# Substitutions in a minibinder against flagellar assembly factor FliW

The target was flagellar assembly factor FliW from unclassified Spirochaetota, possibly a single domain of it.

Target sequence: MVQIAMTNVETKAYGFVDVPESRILTFVKPILGFEDLEKFAIIDVRGLPGFYWLQSLENKNLAIIVSRPNKLLDQEYIIQIDNQESIFREMKLISRENLTCYLMVNVPQDPKQMTLNLMGPILVNSATLLAAQAISTKYTETKFPVFGIHNDDK

Starting binder: MLIPLGIKIGSDIAAFAFYDTDDGVGTLSVFRKENDRWVLEEEEEKDEEELREYLREHGFIDLSENEDDQYEALRDALSIAFEELEQ

Predicted complex (target, then binder):
Amino acid sequence: MVQIAMTNVETKAYGFVDVPESRILTFVKPILGFEDLEKFAIIDVRGLPGFYWLQSLENKNLAIIVSRPNKLLDQEYIIQIDNQESIFREMKLISRENLTCYLMVNVPQDPKQMTLNLMGPILVNSATLLAAQAISTKYTETKFPVFGIHNDDK
Amino acid sequence: MLIPLGIKIGSDIAAFAFYDTDDGVGTLSVFRKENDRWVLEEEEEKDEEELREYLREHGFIDLSENEDDQYEALRDALSIAFEELEQ
Repeated sequence: MVQIAMTNVETKAYGFVDVPESRILTFVKPILGFEDLEKFAIIDVRGLPGFYWLQSLENKNLAIIVSRPNKLLDQEYIIQIDNQESIFREMKLISRENLTCYLMVNVPQDPKQMTLNLMGPILVNSATLLAAQAISTKYTETKFPVFGIHNDDK
Repeated sequence: MLIPLGIKIGSDIAAFAFYDTDDGVGTLSVFRKENDRWVLEEEEEKDEEELREYLREHGFIDLSENEDDQYEALRDALSIAFEELEQ
């Protein structure tokens, strides 16, 4: 019996990749716009630490770029969400030390226009691998600029 | 935050030395252009001391004191990693 169970996942970016089961998430609250998709794999973006493909296991052509908040934000991202008690219960979250947060990254053709969805964090319980997209009660920005818009540059 | 501490850029190679100030982990990422596409050639974790020694030993441009250059290097790394970001 292997110590780390693996699943071979067909990915949009890299073809077939072996993914540990500890990287396969089950969404108890779906991602907005993809309510029929339950299973996603977290796959490292090659060469860019702290960035990930959130690859659907049910639709091989769908992968969403997500990042850990602290890779792109100079201030702590505060997890404060609507219906928090209910969502944490559905995720079977016992300890906040197991709570992992990802932010969806919008990457347009011009990378200076890269944005983060601060309002819709993706939360993962690292112990149960249950995940949810939540709605922040602290942040309203769905397209927070990563690099800022500097008028003297453009 | 993920801070590019150093770069080494050539016509067919782009190397980035990232340092995560929250985790204290350094990462060396080396991309090579093959058939008009950037391909990751090497990715290695290093502690801060190892990373800084590597930069000095391998002739990286030191970005530690220039925030504007750090910003540009991160933007360049994102562009290379995602291929479809350039216009």

All structures and binding changes came from computational predictions, not from measurements.

## The second helix and the binder's sheet

The likely effect of the first step, Ala77Glu, Phe82Trp and Leu85Tyr, was much weaker predicted binding than the starting design's. Binder Phe82, on the second helix, had packed against target Leu48, Phe51, Ile65 and Val107, whereas Ala77 and Leu85 had no lasting contacts. Tryptophan may have been too bulky for that hydrophobic site, but the variant could not be placed reliably.

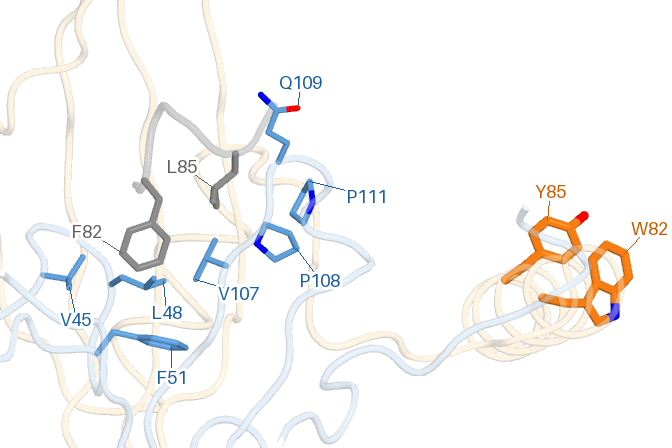
Phe82Trp and Leu85Tyr are overlaid on the earlier pose near target Leu48, Phe51 and Val107, with old side chains gray, new ones orange and target residues blue. Each close-up shows one of several predicted models, with close polar atoms joined by dashes; some don't hold up in repeat predictions, and the text doesn't count them.

Met1Glu, Asp20Ile, Glu43Lys and Phe82Ile, set against the incumbent (the best design so far), gave much weaker predicted binding. Again no dependable pose emerged. Isoleucine could neither keep binder Asp20's salt bridge to target Lys71 nor supply Phe82's ring. Binder Met1 and Glu43 had hydrogen-bonded to the backbone of target Asn70 and Gly47, respectively.

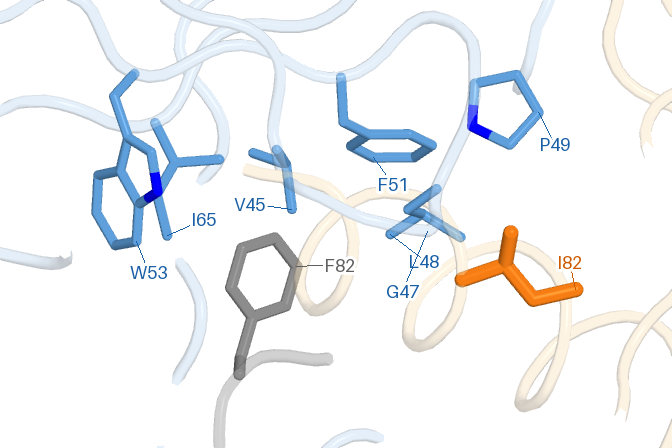
Phe82Ile is overlaid on the earlier pose near target Leu48, Phe51 and Ile65.

For modelled binding, Leu2Glu, Asp23Glu and Phe82Val were very harmful. The binder adopted a different pose, with Val82 against target Asn106. Binder Leu2 had packed against target Pro49 and Lys71, but Glu2 lay near the like-charged target Asp110. Binder Glu23 lost the salt bridge to Lys71 despite keeping its charge.

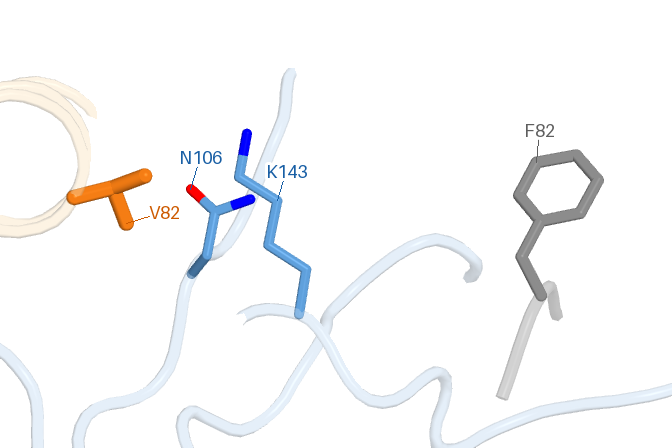
Phe82Val is shown near target Asn106 and Lys143, with the old binder overlaid on the new pose.

With Thr27Val, Ser29Gln, Leu78Ile and Ala81Ile, predicted affinity sank far below the incumbent's. In the binder's third strand, Thr27 had rested on target Pro49, and Ser29 had hydrogen-bonded to the Gly47 backbone. Binder Leu78 and Ala81 had both touched target Leu48. Larger or differently branched side chains may have crowded this target loop, although the pose was too uncertain to tell.

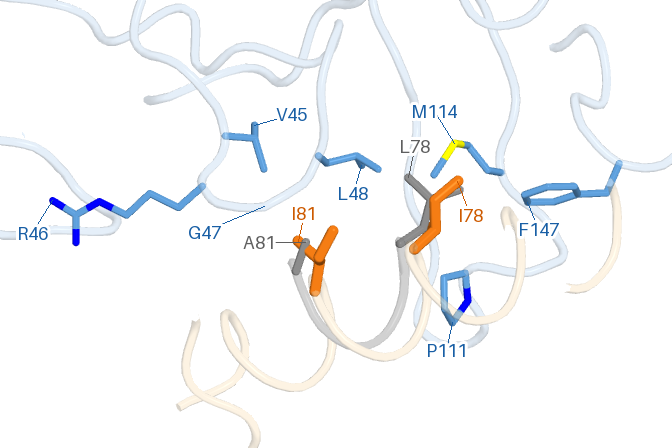
Leu78Ile and Ala81Ile are shown near target Leu48, Met114 and Phe147.

## The chain ends and the Phe51 patch

The expected effect of Leu2Ile and Glu84Val was stronger binding, and the variant became the incumbent. Binder Ile2 kept leucine's packing against target Pro49 and Lys71 and its backbone hydrogen bond to Lys71. Position 84, on the second helix, had no persistent contact before or after. The contacts did not explain the gain.

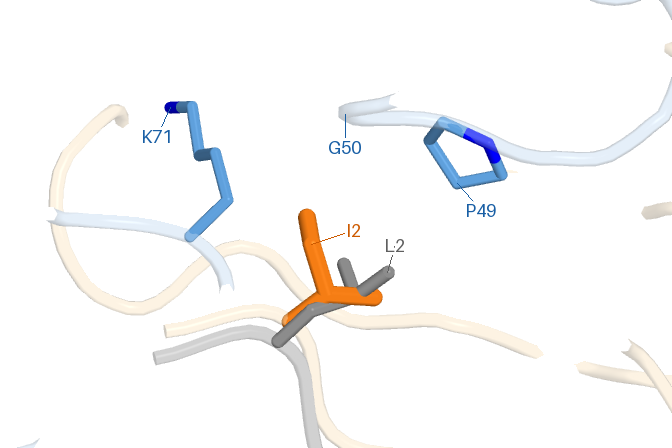
Leu2Ile is shown beside target Pro49, Gly50 and Lys71.

Compared with that incumbent, Leu40Phe, Leu78Tyr and Glu86Trp gave stronger predicted binding, and all were carried forward. Binder Phe40, on the fourth strand, still lay against target Arg46 and Gly47, and Tyr78 kept leucine's partners, target Leu48, Phe51, Met114 and Phe147. Binder Trp86 reached target Trp53, Ile65 and Val107, where glutamate had made no lasting contact. The larger rings plausibly buried more nonpolar surface, though no single substitution could be credited.

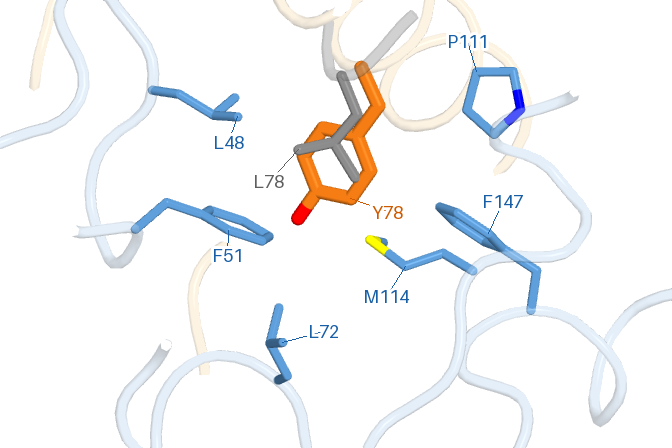
Leu78Tyr is shown among target Leu48, Phe51, Met114 and Phe147.

For predicted binding, Tyr78Lys and Ser79Tyr were strongly detrimental. Binder Lys78 touched the same residues as tyrosine, and Tyr79 packed against target Pro111 and Lys112, where serine had only grazed Pro111. A charge among hydrophobic side chains probably cost more than the added packing returned.

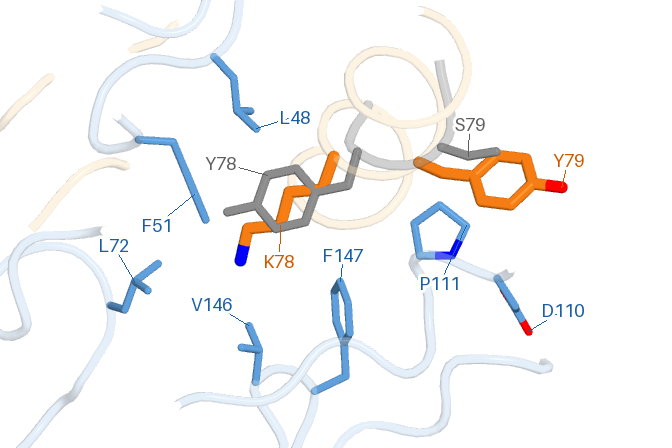
Tyr78Lys and Ser79Tyr are shown near target Phe51, Pro111 and Phe147.

## Around target Lys71 and Gly47

The modelled affinity of the Met1Trp, Asp22His, Ser29Leu and Tyr71Ser variant fell far below the incumbent's. It had no reliable pose. Binder Met1 and Asp22 had hydrogen-bonded to target Asn70, and binder Tyr71 had packed on target Phe147 and bonded to its backbone. Serine lacked that reach, while Leu29 had no hydroxyl to offer the target Gly47 backbone.

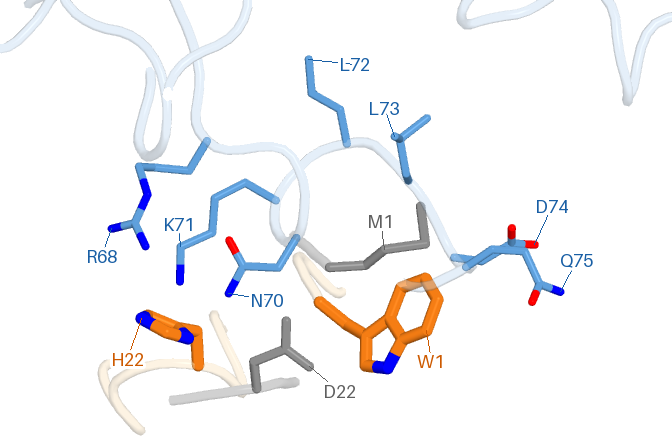
Met1Trp and Asp22His are overlaid on the earlier pose near target Asn70, Lys71 and Asp74.

The predicted effect of Ile2Ala and Asp22Thr was that binding became much weaker. Binder Ala2 lost target Pro49 and only brushed Lys71, while Thr22 lost the hydrogen bond to target Asn70. Binder Met1 also came away from the target, suggesting that the shorter side chain at position 2 or the altered loop had loosened this edge.

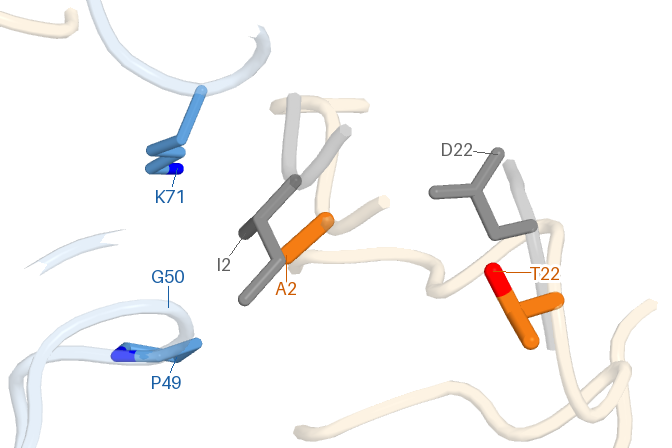
Ile2Ala and Asp22Thr are shown near target Pro49 and Lys71, with the old binder overlaid on the new pose.

Against the incumbent, Phe40Arg, Glu43Ile, Tyr78Phe and Leu85His gave weaker predicted binding. Binder Arg40 left target Arg46 and Gly47, perhaps repelled by the like charge, and Ile43 exchanged a hydrogen bond to Gly47 for packing. Binder Phe78 stayed on the hydrophobic patch but lost target Phe147. Binder His85 gave up leucine's nonpolar partners, target Val45 and Trp53, for Tyr14 and the Arg46 backbone.

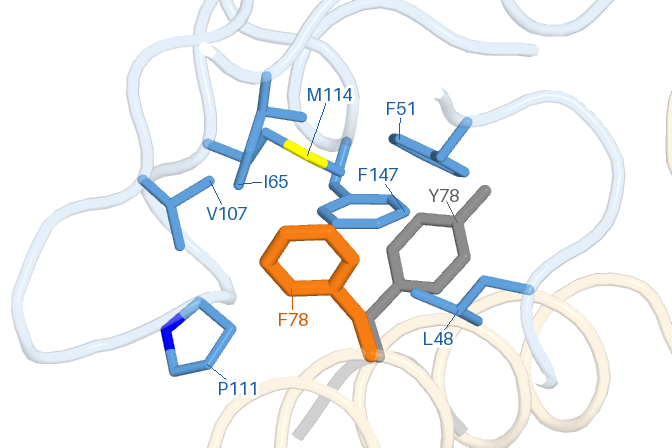
Tyr78Phe is shown among target Leu48, Phe51, Val107 and Met114.

For modelled binding, Phe31Glu and Asp68Lys were very damaging. Binder Phe31, on the third strand, had covered target Gly47, whereas glutamate only skimmed Arg46 and Gly47. Binder position 68 had no lasting contact in either form. Glycine leaves the backbone exposed, which probably suited a flat ring better than a charged chain.

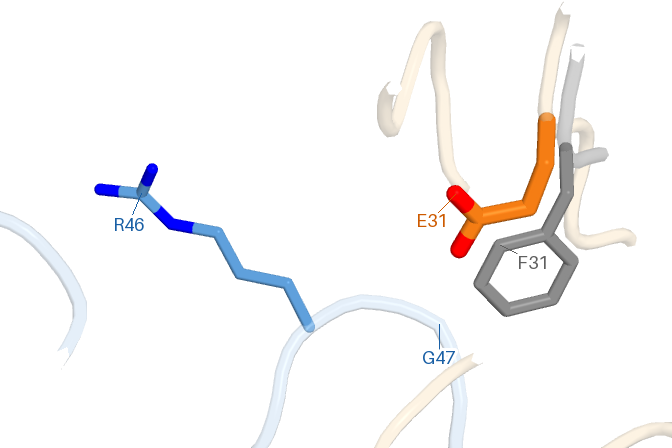
Phe31Glu is shown beside target Arg46 and Gly47.

With Phe31Lys, Leu74Met and Ser79Pro, expected affinity dropped far below the incumbent's. Binder Lys31 also failed to cover target Gly47, pointing to the missing ring rather than the sign of the charge. Binder Met74 lost leucine's faint contact with target Phe147. Binder Pro79 packed against target Lys112 and Phe147, but may have distorted the helix.

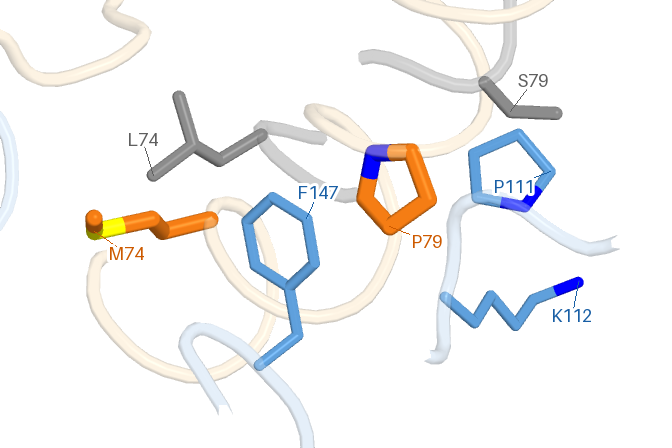
Ser79Pro and Leu74Met are shown near target Pro111, Lys112 and Phe147, with the old binder overlaid on the new pose.

## The helix face and the flanking strands

The computed effect of Ile13Val, Ala17Gly, Arg56Glu and Leu74Phe was much stronger binding, and this variant became the incumbent. Only position 74 contacted the target. Where leucine had just reached target Phe147, phenylalanine packed against Leu48, Phe51, Met114 and Phe147. Binder Tyr78 shifted toward target Val107 and Pro111 and hydrogen-bonded to the Pro108 backbone. This fuller coverage was the likeliest cause, although Leu74Phe was never tested alone.

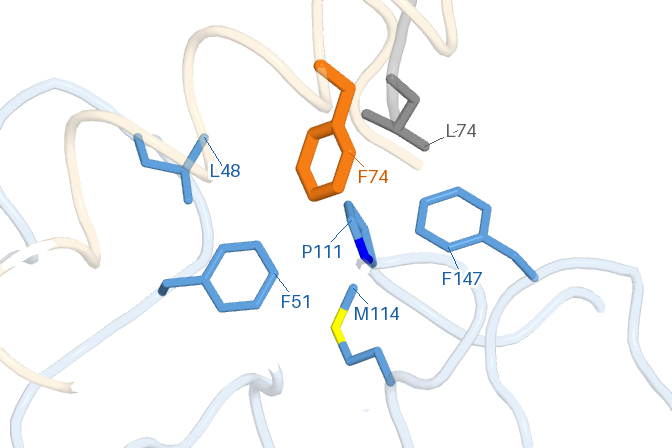
Leu74Phe is shown against target Leu48, Phe51, Met114 and Phe147.

Relative to the incumbent, Phe18Leu, Asp23Ala and Phe40Trp gave much weaker modelled binding. Binder Leu18, on the second strand, still touched target Pro49, but binder Ile2 no longer did. Binder Ala23 lost the salt bridge to target Lys71, and Trp40 kept target Arg46 but not Gly47. These losses may have added up.

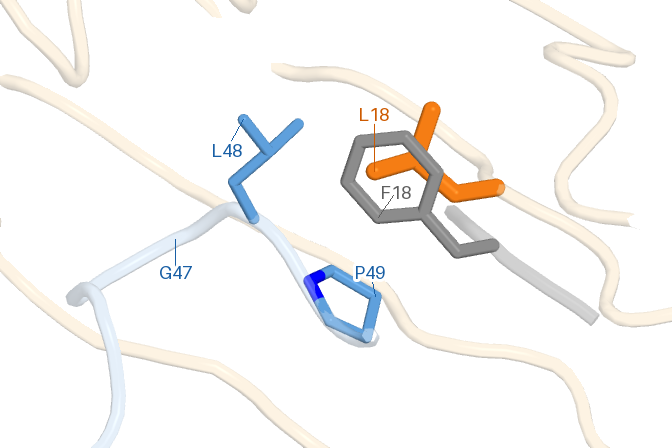
Phe18Leu is shown beside target Gly47, Leu48 and Pro49.

For predicted binding, Ile3Lys and Asp76Lys were harmful. Neither binder position, on the first strand and second helix respectively, had a lasting target contact before or after. Nearby contacts were both gained and lost, leaving the result unexplained.

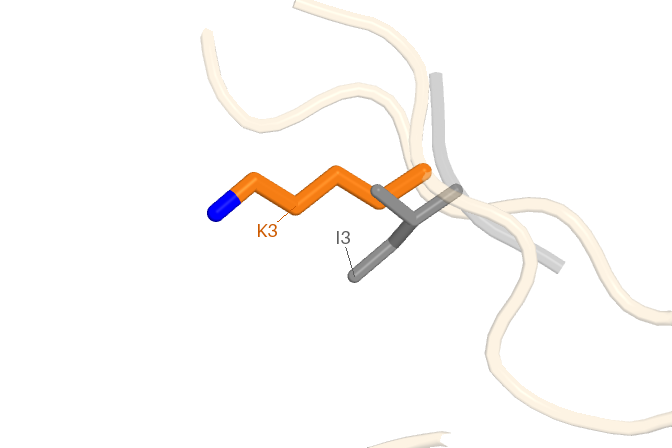
Ile3Lys is shown with no target residue close enough to be drawn.

The predicted affinity of the Phe74Arg, Tyr78Phe, Ala81Gly and Phe82His variant sank far below the incumbent's. The pose shifted, and binder Arg74 left the hydrophobic patch to bond with the target Leu72 backbone. Binder Phe78 lost the hydrogen bond to target Pro108, and Gly81 scarcely reached target Leu48. Binder His82 bonded to Pro108 but abandoned Leu48, Phe51 and Ile65. Polar side chains apparently could not replace the buried phenylalanines.

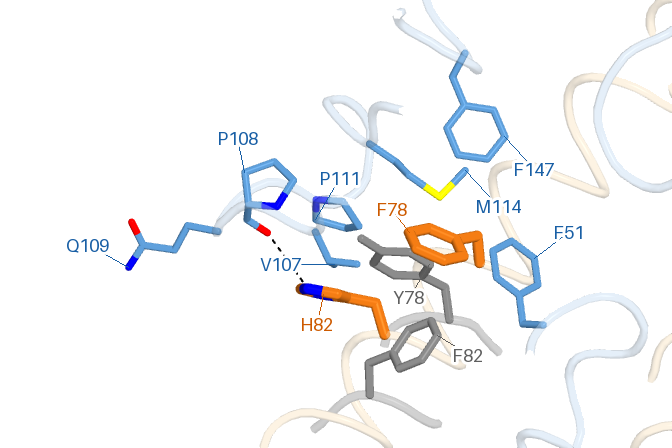
Tyr78Phe and Phe82His are shown near target Phe51, Val107, Pro108 and Pro111.

## The final interface

The best design carried Leu2Ile, Ile13Val, Ala17Gly, Leu40Phe, Arg56Glu, Leu74Phe, Leu78Tyr, Glu84Val and Glu86Trp. It had a confidently modelled interface and was predicted to bind far better than the start.

Final binder: MIIPLGIKIGSDVAAFGFYDTDDGVGTLSVFRKENDRWVFEEEEEKDEEELREYLEEHGFIDLSENEDDQYEAFRDAYSIAFEVLWQ

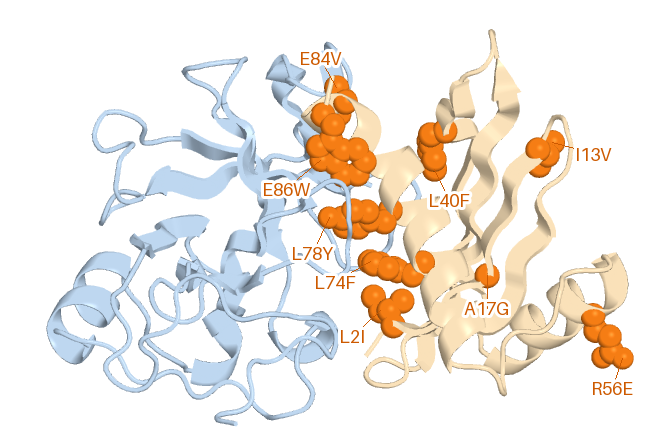
The final complex is shown with the target pale blue, the binder pale orange and side chains that differ from the start as orange spheres.

The predictions favored an aromatic helix face, with binder Phe74, Tyr78 and Phe82 spanning target Leu48, Phe51, Val107, Met114 and Phe147. Binder Tyr71 and Trp86 flanked it, while Val84 and Leu85 met target Trp53. Over target Gly47 and Pro49, they favored phenylalanines at binder positions 18, 31 and 40 and a small hydrogen-bonding Ser29. At the edge, they favored a branched hydrophobic residue at position 2, with binder Asp20 and Asp23 pairing with target Lys71 and Asp22 bonding to Asn70.

They disfavored charges at binder positions 2, 31, 40, 74 and 78, larger residues at 29, and every tested replacement of Phe82. Because substitutions always came in groups, these preferences remained inferences.